# Reshaping a nanobody against a Pseudomonas fimbrial protein

The target is a fimbrial-type adhesion domain-containing protein from Pseudomonas.

Target sequence: MKRQIIAVSLLMVASSVQFANAAASDGTINFTGAITAETCTINVNNNGSSPSVILPTVSTAGMNAVGLTKGSTALNFALTACTGTASNASVFFQGGSGITVNGTVANTAPSGVAATGIALQINDSGNFPVTIGSSNQLTSSLTPIANGNASMAYTVQYVTTNPAPTAGKFAGAVMYSINYQ

Starting nanobody binder, numbered sequentially along the chain: EVQVVESGGGLVQPGGSLRLSCAASGFTFSDDLVMMAWYRQAPGNQHERVAIIMFYGSAYYRDSVKGRFTISRDNAKNTGYLQMNSLKSEDTAVYYCATEPRRPDDTSGPPVYWGQGTQVTVSS

Every structure and every shift in binding here is computed, not measured.

## CDR2 and the CDR3 loop

The binder's Ile52, in CDR2, rests against the target's Phe128. Does I52F weaken or strengthen the association?

Prediction: It weakens it greatly. Phe52 reaches target Pro129 as well as Phe128, and some contacts form elsewhere. However, binder Tyr39 and Tyr56 lose hydrogen bonds to target Ser140 and Gln121, and binder Val34 leaves target Asn102. The larger ring probably shifts the surrounding interface.

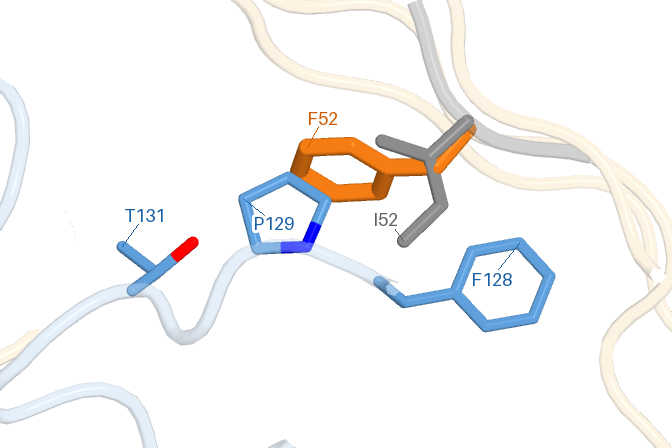
I52F beside target Phe128 and Pro129, with the old side chain gray, the new one orange and target residues blue. Here and below, any dashes link polar atoms that lie close in one sampled model; some don't hold up in repeat predictions, and the text doesn't count them.

Binder Phe55 touches target Asn102, binder Tyr60 hydrogen-bonds to target Gln121 and lies against Phe128 and Pro129, and binder Thr107 grazes target Gly96. How does F55L/Y60W/T107G compare with the starting design?

Prediction: It probably falls far short. The variant cannot be placed reliably on the target, so its contacts cannot reveal which change is responsible.

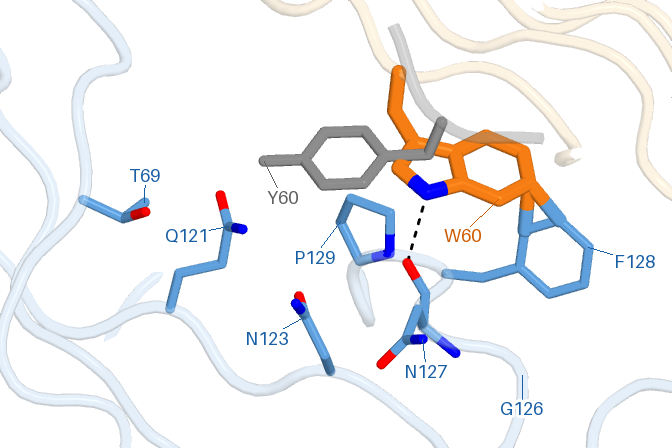
Y60W near target Gln121, Phe128 and Pro129.

The binder's Asp106, in CDR3, only brushes target Gly96, Ile99 and Val101. Does binding drop with D106W?

Prediction: No, it holds about steady. Trp106 finds no lasting contact, suggesting that a large hydrophobic side chain has nothing to settle against here. Asp106 stays.

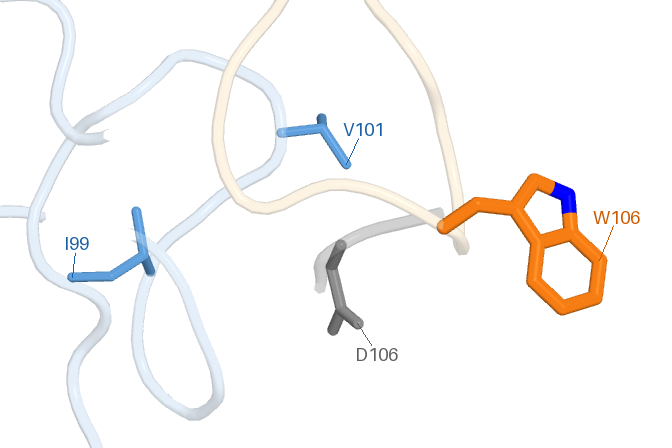
D106W near target Ile99 and Val101.

Next door, binder Thr107 makes only glancing contact with target Gly96. Does T107P weaken or strengthen the association?

Prediction: It strengthens it, and this variant becomes the best design so far. Pro107 sits against Gly96, and their backbones share a hydrogen bond. Proline restricts backbone motion and may hold the loop in a suitable shape for that bond.

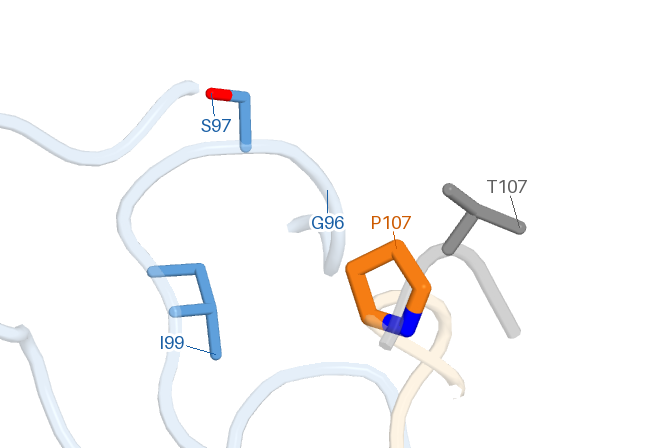
T107P beside target Gly96, Ser97 and Ile99.

## CDR1 and the base of CDR3

The binder's Ser30 and Asp32, in CDR1, have no persistent target contact. Its Glu100 lies against target Thr131 and hydrogen-bonds to Thr131 and Ser134. How does S30G/D32Y/E100D compare with the best design so far?

Prediction: It probably underperforms by a wide margin. No dependable bound arrangement emerges. Glu100 is the natural suspect, although this variant cannot separate the three changes.

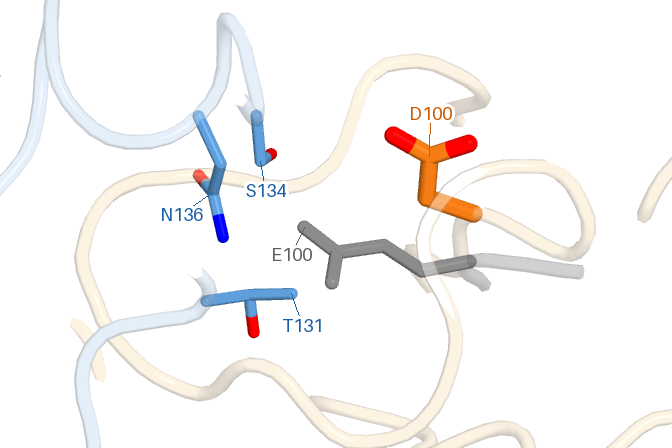
E100D, overlaid on the earlier design's pose, with target Thr131, Ser134 and Asn136.

E100D alone keeps the binder's negative charge but shortens the side chain that reaches target Thr131 and Ser134. Does binding drop?

Prediction: Yes, sharply. The binder's placement is again uncertain, even with CDR1 untouched. Aspartate is one methylene shorter than glutamate and probably cannot span the distance to those hydroxyl groups.

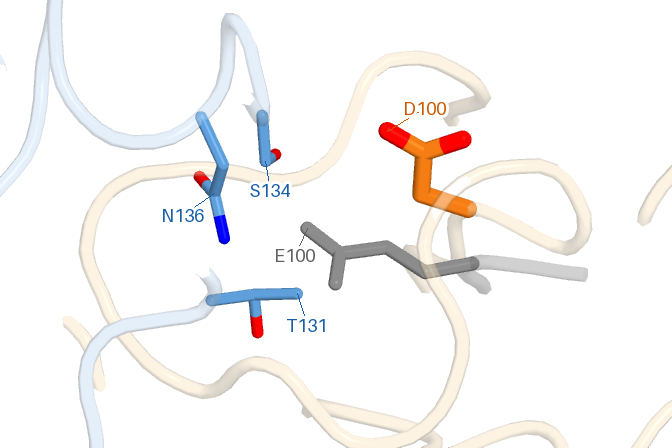
E100D alone, laid onto the earlier pose near target Thr131, Ser134 and Asn136.

## The loops facing target Gly67 and Gly96

Binder Tyr56 contacts target Val66 and Gly67 and hydrogen-bonds to Gln121. Binder Pro107 holds the backbone of target Gly96, while binder Ser108 skims target Gly95, Gly96 and Gly133. Does Y56T/P107K/S108H weaken or strengthen the association?

Prediction: It strengthens it, and all three changes carry forward. Thr56 gives up the Gln121 bond but retains Val66 and Gly67, Lys107 keeps the backbone bond, and His108 makes only light contact. Binder Phe55 now also meets target Thr104, and binder Ser58 hydrogen-bonds to the Gly67 backbone. The smaller residue at 56 may let CDR2 settle closer, but no change can be credited alone.

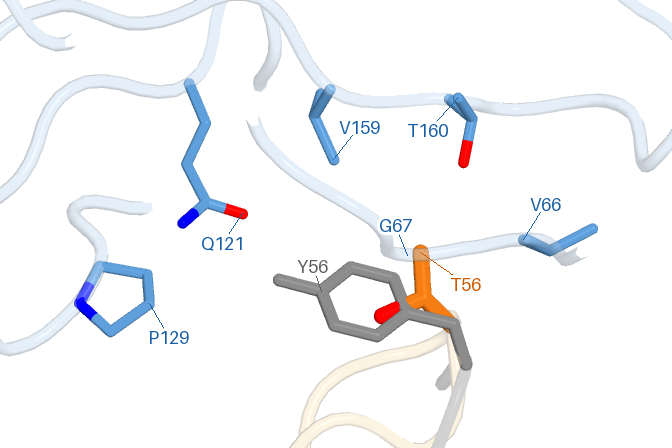
Y56T near target Val66, Gly67 and Gln121.

Binder Lys107 now rests on target Gly96, bonded backbone to backbone. How does K107T compare with the best design so far?

Prediction: It probably outperforms it, and the change is kept. Thr107 preserves those contacts, adds a side-chain hydrogen bond to the Gly96 backbone, and nestles against target Ile99 and Thr100. Its hydroxyl and methyl groups seem suited to this mixed polar and nonpolar patch. Threonine only grazed the target in the starting design, so its fit probably depends on the changes at 56, 108 or both.

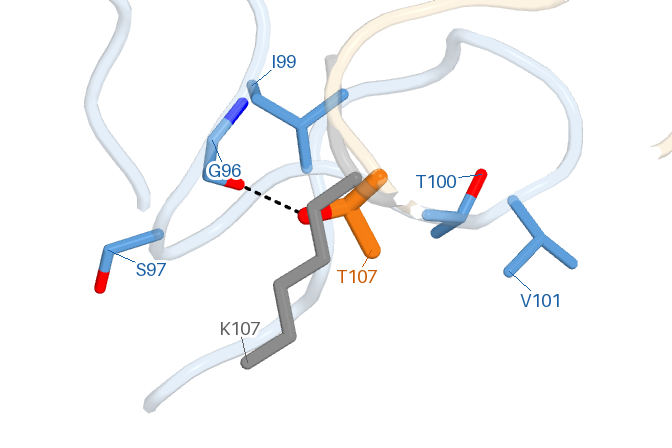
K107T beside target Gly96, Ile99 and Thr100.

## Around target Asn102 and Thr131

Binder Tyr60 bonds to target Gln121 and covers Phe128 and Pro129. Binder Arg102 lies along target Val101 and hydrogen-bonds to target Asn102, and binder His108 now leans on target Gly96. Does binding drop with Y60M/R102L/H108Y?

Prediction: Yes, steeply. The variant has no well-defined position on the target. Methionine and leucine cannot reproduce the old side-chain hydrogen bonds, a plausible cause that is not tested separately.

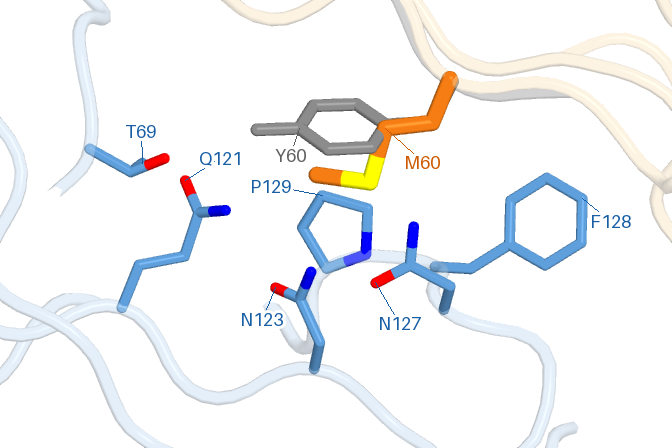
Y60M, superimposed on the earlier pose, with target Gln121, Phe128 and Pro129.

Binder Glu100 still hydrogen-bonds to target Thr131 and Ser134. With Thr56, Thr107 and His108 now in the binder, does E100D weaken or strengthen the association?

Prediction: It weakens it greatly, again leaving no trustworthy model of the complex. The contacts gained elsewhere apparently cannot make up for the shorter reach.

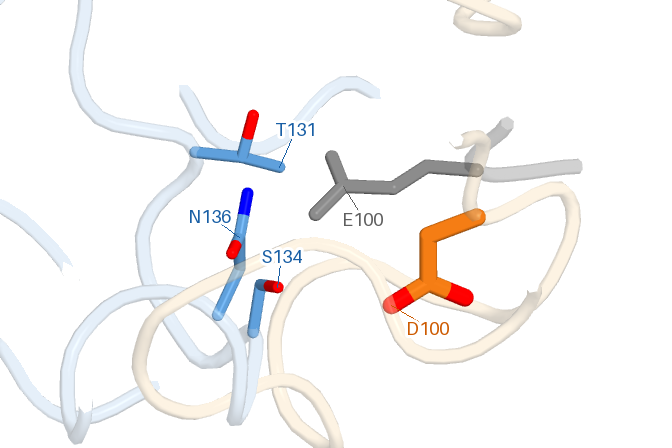
E100D, placed on the earlier design's pose beside target Thr131, Ser134 and Asn136.

The binder's Val34, in CDR1, touches target Asn102. How does V34I compare with the best design so far?

Prediction: It probably matches it. Ile34 keeps the same contact, and binder Thr107 picks up target Val101. The extra carbon seems to fit without adding much, and Val34 stays.

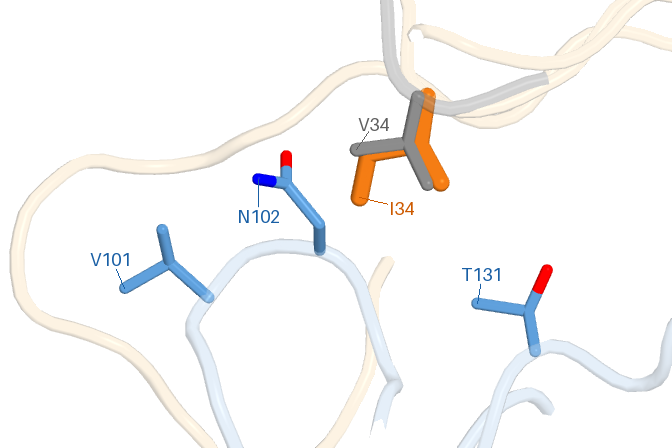
V34I near target Val101, Asn102 and Thr131.

## Along CDR3 and CDR2

Binder Asp106 now just brushes target Val101. Does binding drop with the charge reversal D106R?

Prediction: Yes, it drops. Arg106 makes no stable contact, and neighboring Thr107 loses its hydrogen bonds and packing with target Gly96. Position 106 may therefore influence the loop's shape while hardly touching the target. Since tryptophan was tolerated in the starting design, charge seems a likelier cause than bulk.

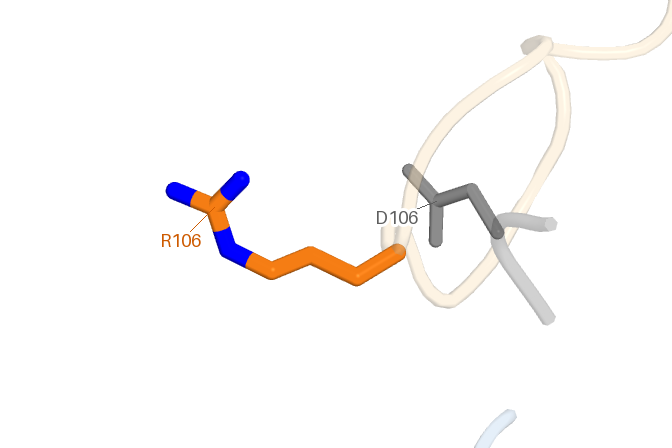
D106R, with no target residue close enough to be drawn.

Binder Phe55 meets target Asn102 and Thr104, binder Thr56 meets target Val66 and Gly67, and binder Pro110 meets target Thr131. Does F55Y/T56S/P110V weaken or strengthen the association?

Prediction: It weakens it. Tyr55 trades Thr104 for Val66, Ser56 loses Gly67, and Val110 adds target Ser134. Binder Thr107 gains target Val101 but no longer sits snugly on Gly96. Both loops may fit less well, though the share of each change is unknown.

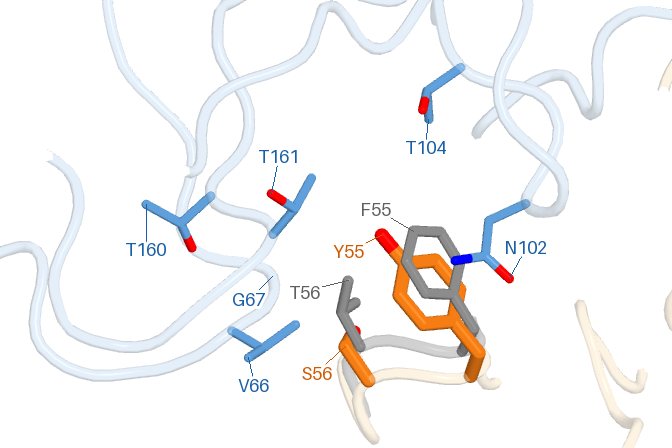
F55Y/T56S near target Val66, Gly67, Asn102 and Thr104.

Binder Thr107 hydrogen-bonds to target Gly96 through both backbone and side chain, and also contacts Ile99 and Thr100. How does T107Q compare with the best design so far?

Prediction: It probably underperforms. Gln107 loses those bonds and merely skims target Gly95 and Gly96. Glutamine is polar too, but its amide probably lies too far out to replace threonine's hydroxyl.

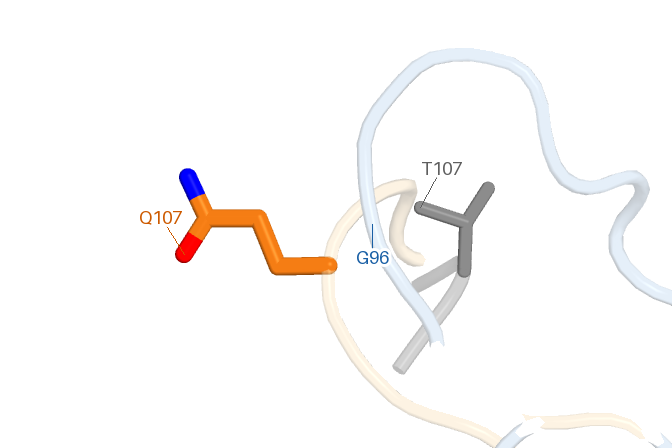
T107Q near target Gly96, with the old binder laid onto the new pose.

The binder's Met54, in CDR2, presses against target Pro129. Does binding drop with M54A?

Prediction: Yes, by a large amount. No reliable binding orientation is found. Alanine is probably too short to reach the proline ring, leaving a gap in the hydrophobic contact.

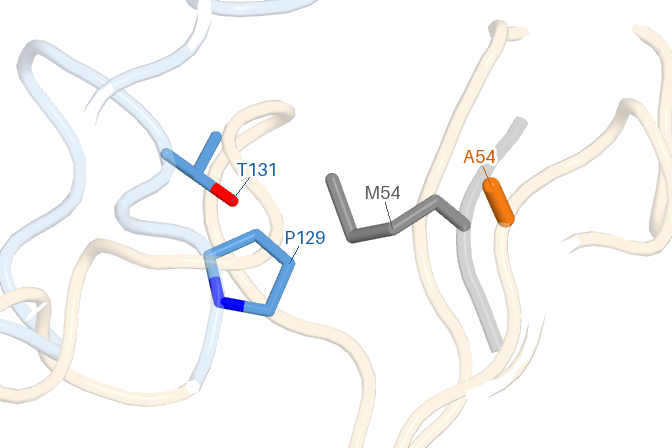
M54A, overlaid on the earlier pose, with target Pro129 and Thr131.

Binder Ile52 rests on target Phe128, and binder Thr56 on target Val66 and Gly67. Binder Thr107 bonds to target Gly96 and touches Ile99 and Thr100. Does I52V/T56V/T107S weaken or strengthen the association?

Prediction: It weakens it greatly. Val52 keeps Phe128, but Val56 loses Gly67, and Ser107 loses the hydrogen bonds and only grazes the target. Binder Arg49 and Phe55 also part from target Ser140 and Thr104, respectively. Threonine's methyl group may help position its hydroxyl at 107, but any of these conservative changes could contribute.

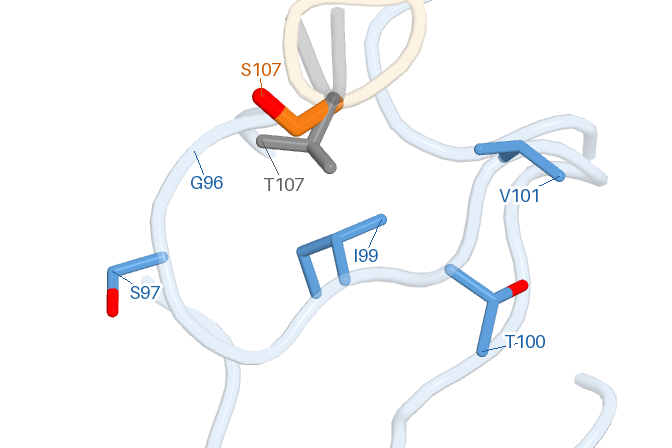
T107S beside target Gly96, Ile99 and Thr100.

## What this target wants from a binder

The best design overall comes from the K107T variant and is predicted to bind far better than the start. Because position 107 returns to threonine, its net changes are just Y56T/S108H.

Final sequence: EVQVVESGGGLVQPGGSLRLSCAASGFTFSDDLVMMAWYRQAPGNQHERVAIIMFTGSAYYRDSVKGRFTISRDNAKNTGYLQMNSLKSEDTAVYYCATEPRRPDDTHGPPVYWGQGTQVTVSS

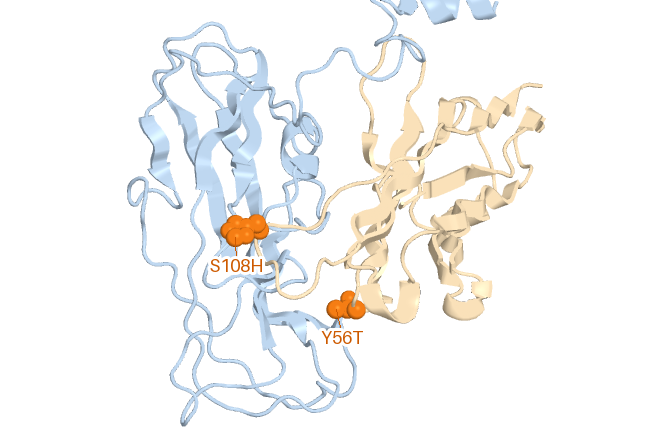
The whole final complex, with the target pale blue, the binder pale orange and the side chains changed by Y56T/S108H as orange spheres.

The predictions favor fitted hydrophobic cover over target Phe128 and Pro129, supplied by binder Ile52, Met54 and Tyr60. Polar contacts surround this patch. Binder Glu100 appears to need its full length to reach target Thr131 and Ser134, while binder Tyr60 and Arg102 bond to target Gln121 and Asn102. The modelled framework also takes part, though it is never varied: Arg49 forms a salt bridge with target Asp124, and Tyr39 bonds to target Asn136 and Ser140.

The predictions also favor close approaches to the target's glycine backbones. With Thr56 and His108 present, binder Ser58 bonds to target Gly67 and binder Thr107 to target Gly96. In that setting, compact threonine is expected to outdo lysine or glutamine at 107.

They argue against phenylalanine at binder position 52, alanine at 54, aspartate at 100 and arginine at 106. The extra bulk of isoleucine at 34 or tryptophan at 106 brings no predicted gain.